Nanobody design against nucleoid-associated protein EIO64_14425

The target was nucleoid-associated protein EIO64_14425, from the Terrabacteria group.

Target sequence: MGYSARRGFTNGSMKMTGAQRQAEMQARIQQMQEQVNAAQEAVEAQEFTASVGGGVVEAKVNGKKEVLAVTIKPEAVDPEDVEMLQDLVVSAVNEALRQAGEAMDKSIEQATGGLDLGAFGL

Starting nanobody, numbered sequentially along the chain: QVQLQESGGGLVQAGGSLRLSCAASGTISKILLEGWYRQAPGKERELVAGIGLLGRTAYADSVKSRFTISRDNAKNTVYLQMNSLKPEDTAVYYCAALALGLGISLYWGQGTQVTVSS

Folding the sequences together gives this model.
Amino acid sequence: MGYSARRGFTNGSMKMTGAQRQAEMQARIQQMQEQVNAAQEAVEAQEFTASVGGGVVEAKVNGKKEVLAVTIKPEAVDPEDVEMLQDLVVSAVNEALRQAGEAMDKSIEQATGGLDLGAFGL
Amino acid sequence: QVQLQESGGGLVQAGGSLRLSCAASGTISKILLEGWYRQAPGKERELVAGIGLLGRTAYADSVKSRFTISRDNAKNTVYLQMNSLKPEDTAVYYCAALALGLGISLYWGQGTQVTVSS
Repeated sequence: MGYSARRGFTNGSMKMTGAQRQAEMQARIQQMQEQVNAAQEAVEAQEFTASVGGGVVEAKVNGKKEVLAVTIKPEAVDPEDVEMLQDLVVSAVNEALRQAGEAMDKSIEQATGGLDLGAFGL
Repeated sequence: QVQLQESGGGLVQAGGSLRLSCAASGTISKILLEGWYRQAPGKERELVAGIGLLGRTAYADSVKSRFTISRDNAKNTVYLQMNSLKPEDTAVYYCAALALGLGISLYWGQGTQVTVSS
């Protein structure tokens, strides 16, 4: 685990040492961490809304995946079919959570530079 | 902590095929980037193929059209399908993953030998 920093030179050009290569990789990871942290915070502040049943049930969540509200119109309420209402609520909440997750993944991928494997430091 | 285990290496004749697997285990929250790298004797380690968080792929020019990277999220496993193998593909193949937990960390597998004979 211990590395000693050492600078190497060859034939009038500078060849990076193993320690220099590892330091550059760690710096790239740290930069990526800062960008990912910022991206996560931005999405966590957003709200996501989904409606099902033609709009009779609506769910709102935030990017932290907390459910903020569920709105149910009276026409969705049938006392003789509670399971239908339960299914509509579950569907609306799950779709809103899916949107939040998708937004988080997109934001994180943008913060990591998309698929730029050269920026991976390898 | 994430652990990466490669498998599927071996000896194959030129023109043949192999499929490498990279199984991830341990505490896995989110894999941002996964890649296959290779190192031939006397050469520097080079990127072969990678797959991103949203499933986008990229390949080194030397393997484009012959190799395909894919991922099975249910199994936490990434595959490298290697077709039309050439002696120049002989190397130790390493899986690497950039994972997000409390912070971003880079993990490497131990490597699997691929030998392509004439």

All structures and binding effects here were computed, and none was measured in an experiment.

The first variant was L98V, in the binder's CDR3, where leucine lay against target I29, M32 and F120. In a word, the prediction was worse, and the starting design remained the incumbent. Valine reached only F120, and binder I104 also lost target I29. The shorter side chain probably could not span this hydrophobic patch.

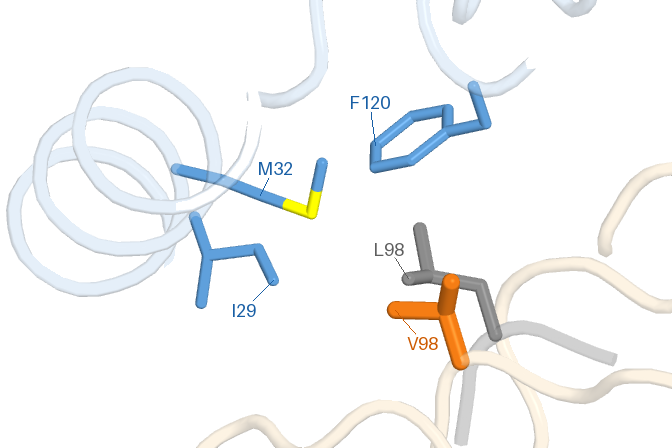
L98V beside target I29, M32 and F120, with the old side chain gray, the new one orange and target residues blue. Throughout, dashed lines are the polar contacts of just the one model drawn; some don't hold up in repeat predictions, and the text doesn't count them.

S29F+L33M altered CDR1, where S29 had no steady contact and L33 rested on target L117 and F120. The computed consequence was roughly preserved binding, so the incumbent stayed. F29 found no lasting partner either. M33 kept target F120 and exchanged L117 for L115, while binder Y37 gained a hydrogen bond to the F120 backbone. Trading one leucine contact for another may have been close to an even swap.

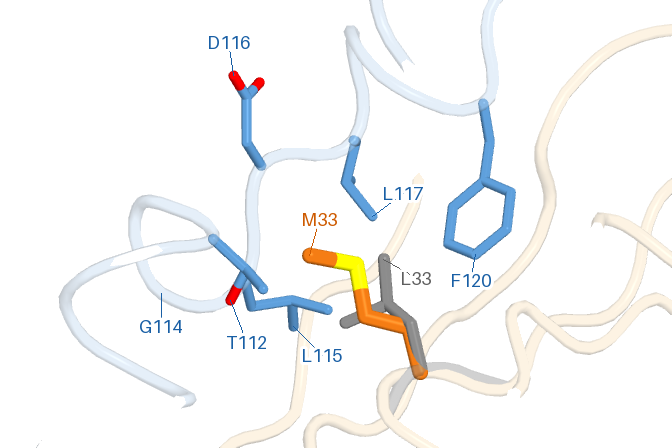
L33M with target T112, L115, L117 and F120.

S29F+G52K+G103K replaced the unengaged S29 and two glycines: G52 in CDR2, which grazed target L115, and G103 in CDR3, which grazed target Q33. The predicted interaction benefited, and this variant became the incumbent. F29 now lay on target Q40 and M104, while K52 reached target E109 and hydrogen-bonded to the L115 backbone. The backbones of binder L53 and L54 also bonded to E109, although binder K30 lost target I108 and binder L100 lost target V36. K103 stayed marginal. A long, positive side chain plausibly suited the acidic E109, but no replacement could be credited alone.

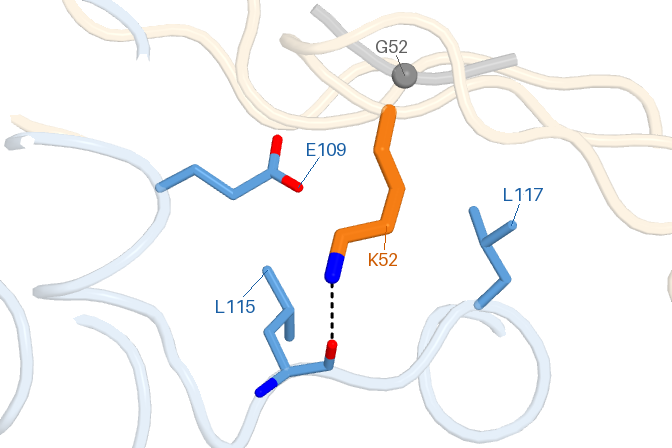
G52K with target E109, L115 and L117.

A58T changed a CDR2 alanine that sat against target L117. By the prediction, it left the binder holding the target about as tightly, and it was not kept. Threonine only brushed L117. Binder K52 gained a salt bridge to target E109 while binder L54 lost its backbone bond there, shifts that may have cancelled out.

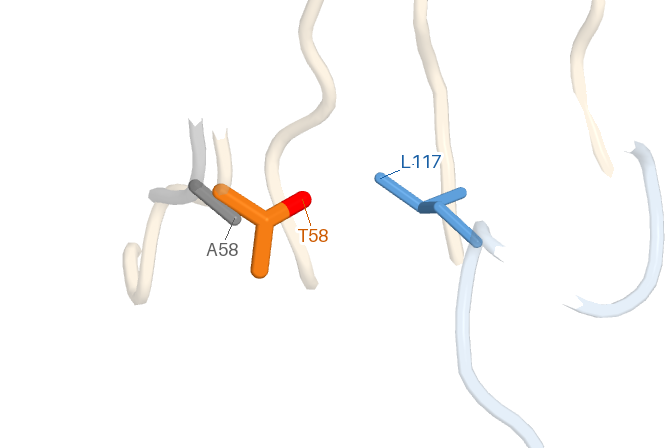
A58T next to target L117.

In CDR3, L100Y replaced a leucine that only skimmed target Q33, V36, Q40 and I108. Introducing it gave tighter predicted binding and a new incumbent. Tyrosine settled against target V36 and Q40 and hydrogen-bonded to Q40. The gain belonged to this single replacement, probably because the ring covered a nonpolar spot on the helix while the hydroxyl met a polar neighbor.

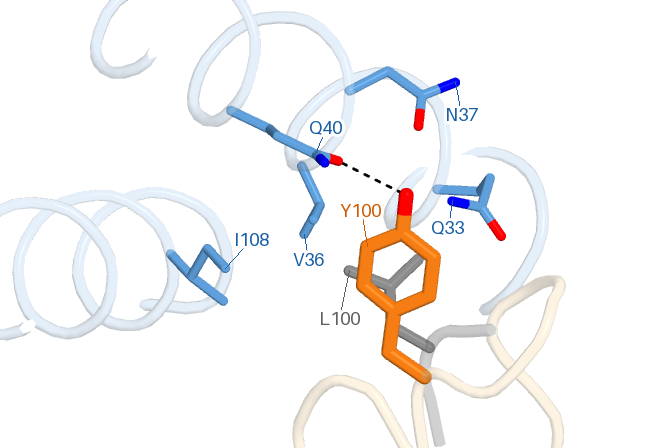
L100Y with target Q33, V36, N37, Q40 and I108.

I51W+Y100Q+L106W changed that tyrosine along with I51 in CDR2, at the fringe of target L117, and L106 in CDR3, which touched target F120. The computed verdict, put briefly, was far worse, and the incumbent stood. No reliable binding mode emerged, so there were no new contacts to interpret. Two bulky tryptophans and the loss of the tyrosine ring were all possible causes.

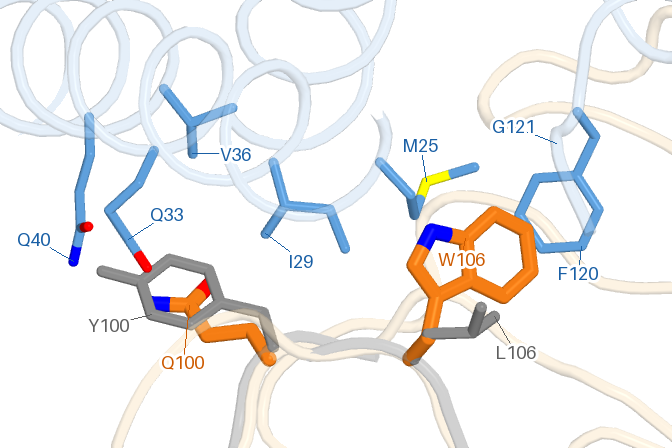
L106W and Y100Q laid onto the earlier design's pose, near target M25, I29, V36, Q40 and F120.

I51L+L54I+I104Y paired the peripheral I51 with two well-engaged positions. L54 in CDR2 lay along target D105, K106 and E109. I104 in CDR3 fitted among target I29, M32, Q33 and V36, with a backbone hydrogen bond to Q33. The predicted consequence was greatly weakened binding, and the variant was dropped. It could not be placed on the target with confidence. Tyrosine may have been too large for the site that isoleucine filled, though the other replacements could also have contributed.

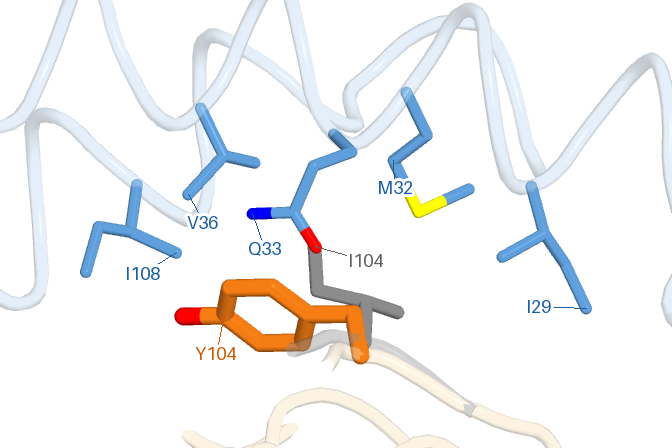
I104Y laid onto the earlier design's pose, among target I29, M32, Q33, V36 and I108.

L32F+L33G+L54V again altered L54, together with two CDR1 leucines. L32 lightly touched target M32, I108, E109 and T112, and L33 lay on target L115, L117 and F120. The modelled interaction suffered badly, leaving the incumbent in place. The binder shifted, with F32 meeting target D105 and I108, and binder I104 picking up target Q40, M104 and I108. Neither G33 nor V54 held a steady contact, and binder K52, L53 and L98 lost their links to target L115, I108 and I29, respectively. Shrinking two hydrophobic anchors probably let the binder slide.

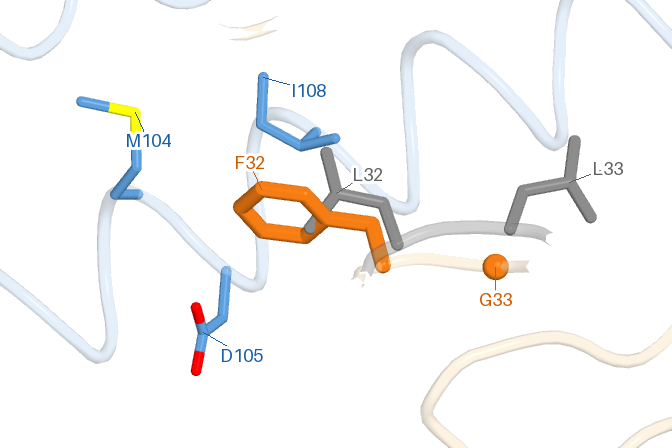
L32F and L33G with target M104, D105 and I108, the old binder laid onto the new pose.

L32I+Y100F+L106I made conservative changes to the loosely engaged L32, to Y100 on target V36 and Q40, and to L106 on target F120. It was expected to leave the binder attached less tightly, and it was set aside. F100 kept V36 but lost Q40, hydrogen bond included. I32 met target T112, and I106 moved from F120 to target M25 and I29. Binder A96 picked up F120, while binder L33 lost target L115. The missing hydroxyl was a plausible cause, though it was not tested separately.

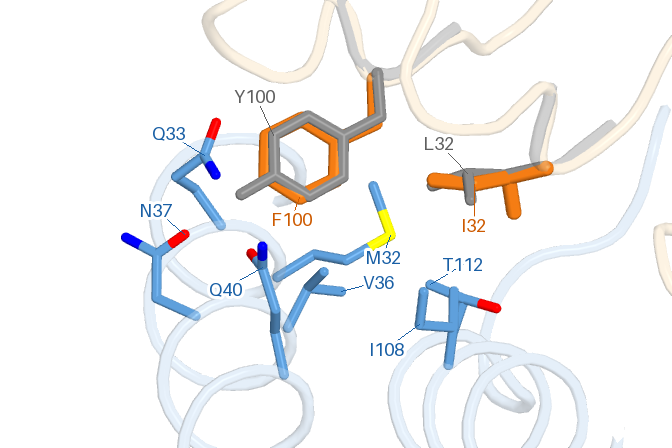
Y100F and L32I with target M32, V36, Q40, I108 and T112.

A58T was then tried on the incumbent carrying Y100, in which A58 still touched target L117. Adding it produced essentially steady predicted binding, and the incumbent was retained. Threonine had no consistent partner. The contacts did not explain why losing the L117 contact cost so little.

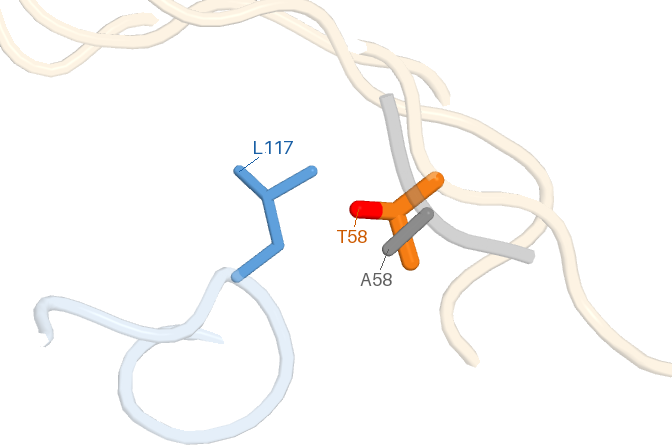
A58T alongside target L117.

F29W+L33M+I104R changed F29, which lay on target Q40 and M104, L33 on target L115, L117 and F120, and I104 in its site between target I29 and V36. The short summary of the prediction was much worse, and nothing was carried forward. No dependable complex was obtained. Putting a charged arginine among mostly nonpolar side chains seemed the likeliest problem, but the larger ring at binder position 29 could not be excluded.

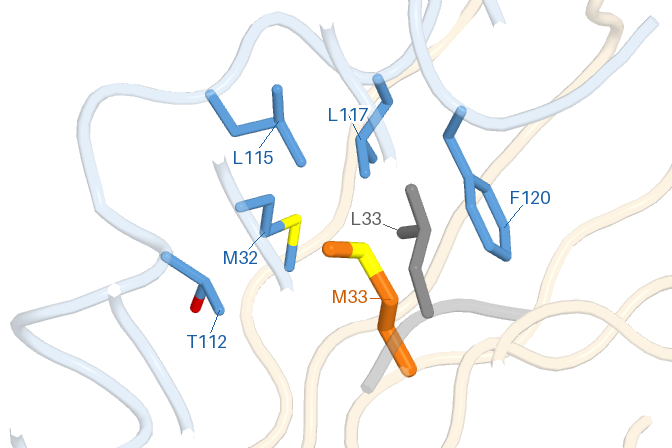
L33M with target M32, T112, L115, L117 and F120.

K52H+I104F revisited I104 and replaced K52, which formed a salt bridge with target E109 and a hydrogen bond to the target's L115 backbone. The consequence in the model was sharply weakened binding, so the incumbent held. The binder's position was left uncertain. Histidine is shorter than lysine and mostly uncharged, so it probably could not maintain those links, and phenylalanine may have crowded the target helix.

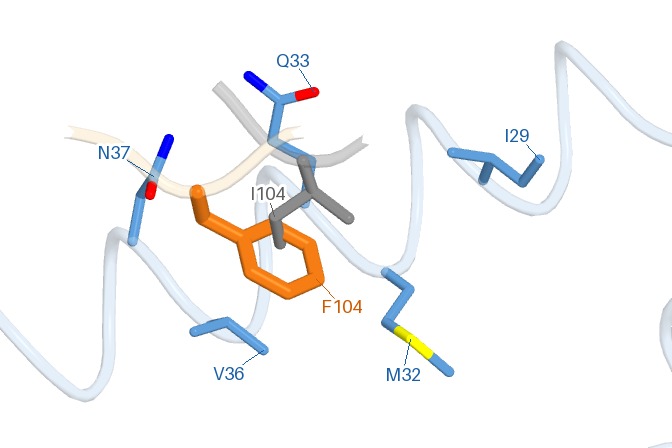
I104F among target I29, M32, Q33, V36 and N37.

F29H+L33M+L54K altered F29 on target Q40 and M104, L33 on target L115, L117 and F120, and L54 on target D105, K106 and E109. The predicted interaction suffered severely, and the variant was discarded. Again there was no trustworthy pose to inspect. Lysine might have been expected to suit the two acidic residues, but it would also have sat near target K106, and histidine offered a smaller, more polar ring than F29. The cause remained unresolved.

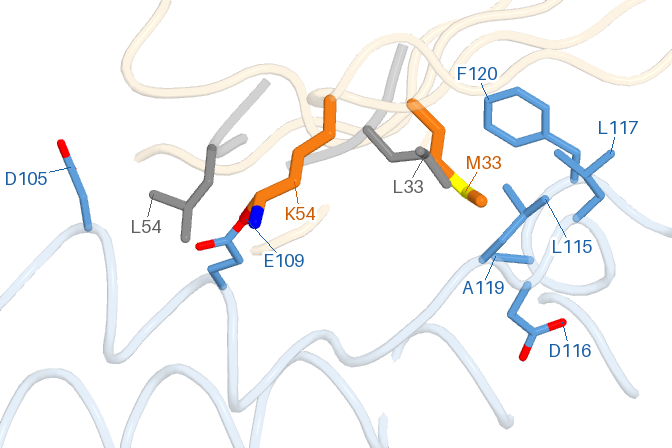
L33M and L54K with target D105, E109, L115, L117 and F120.

L33M+A58T combined replacements at L33, on target L115, L117 and F120, and A58, on target L117. The pair was predicted to leave the binder gripping more tightly, and it became the incumbent. M33 kept the leucine's partners and added target T112 and D116, while T58 hydrogen-bonded to D116. Binder Y37 traded target F120 for L117 and a bond to the G121 backbone, and binder L47 gained target G118. Since A58T alone had been neutral on the same incumbent, methionine appeared necessary for the gain. Its flexibility may have let the target's C-terminal stretch settle within reach of the threonine, but L33M was never tested alone.

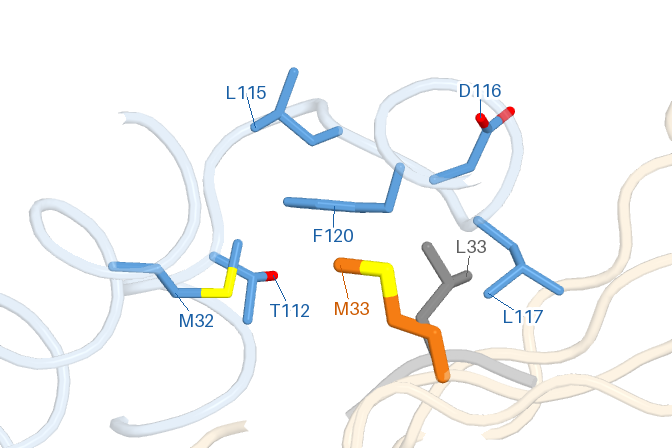
L33M with target T112, L115, D116, L117 and F120.

G35D+Y100R replaced G35 in CDR1, which lay just within reach of target L117, and Y100, which by then touched target V36 and hydrogen-bonded to N37 and Q40. With these introduced, predicted binding was far looser, and the incumbent stayed. R100 kept the tyrosine's contacts, while D35 pressed against L117. Binder F29 lost target Q40 and I108, and binder M33 lost target T112, despite new links from binder Y37 to target G118 and binder R56 to target E109. A carboxylate against a leucine was the more likely culprit, although arginine was not cleared.

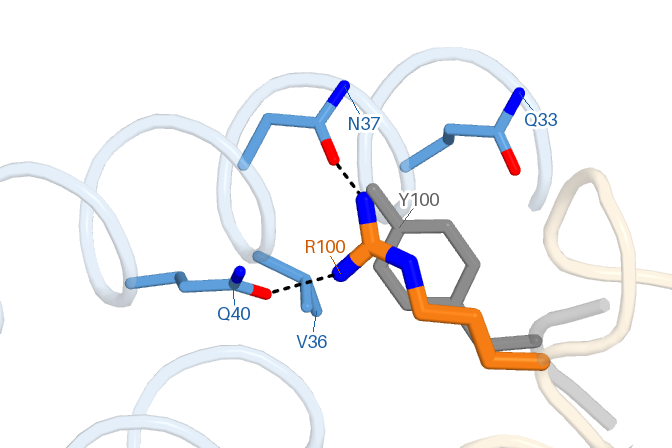
Y100R with target Q33, V36, N37 and Q40.

K30R+Y100R+I104K changed K30 in CDR1, the salt-bridge partner of target D105, along with Y100 and I104 on the helix running from target I29 to Q40. Summed up, the prediction was far worse, and the variant was not adopted. It yielded no credible docking arrangement. As with arginine earlier, a charge at binder position 104 may have been poorly tolerated, though the accompanying replacements prevented a firm conclusion.

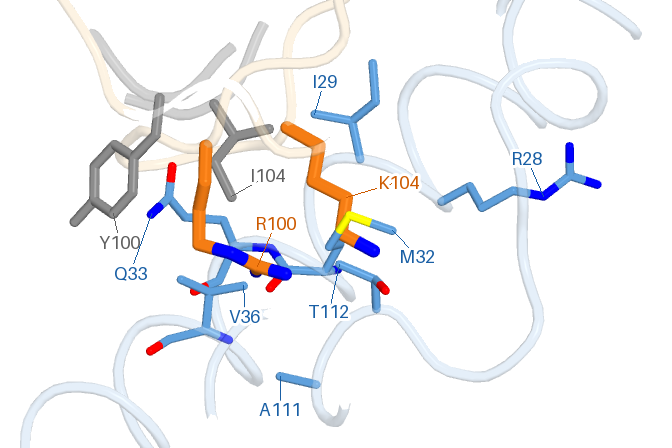
Y100R and I104K laid onto the earlier design's pose, near target I29, M32, Q33 and V36.

The best design overall carried S29F+L33M+G52K+A58T+L100Y+G103K. It was predicted to bind far better than the start, with a confidently modelled interface.

Final sequence: QVQLQESGGGLVQAGGSLRLSCAASGTIFKILMEGWYRQAPGKERELVAGIKLLGRTTYADSVKSRFTISRDNAKNTVYLQMNSLKPEDTAVYYCAALAYGLKISLYWGQGTQVTVSS

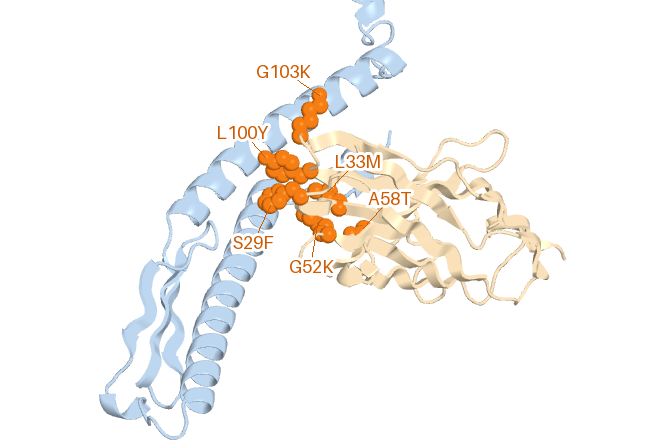
The whole final complex, with the target pale blue, the binder pale orange and side chains that differ from the start as orange spheres.

On the target's I29 to Q40 helix, the predictions favored aliphatic side chains with enough reach, namely leucine at binder position 98 and isoleucine at 104. Tyrosine at binder position 100 added a ring for target V36 and a hydroxyl for N37 and Q40, with binder F29 also meeting Q40. On the helix bearing D105 and E109, they favored lysines at binder positions 30 and 52 for those acids, with leucines at 53 and 54 lying alongside. The target's L115 to G121 stretch was best served by binder M33 paired with T58, supported by L106 and the framework residues Y37, L47 and W108.

The predictions argued most directly against shortening binder L98. On evidence from combined replacements only, they also disfavored aromatic or charged residues at binder position 104, stripping the side chain at 33, replacing L54 or K52, removing the Y100 hydroxyl, and placing an acid against target L117.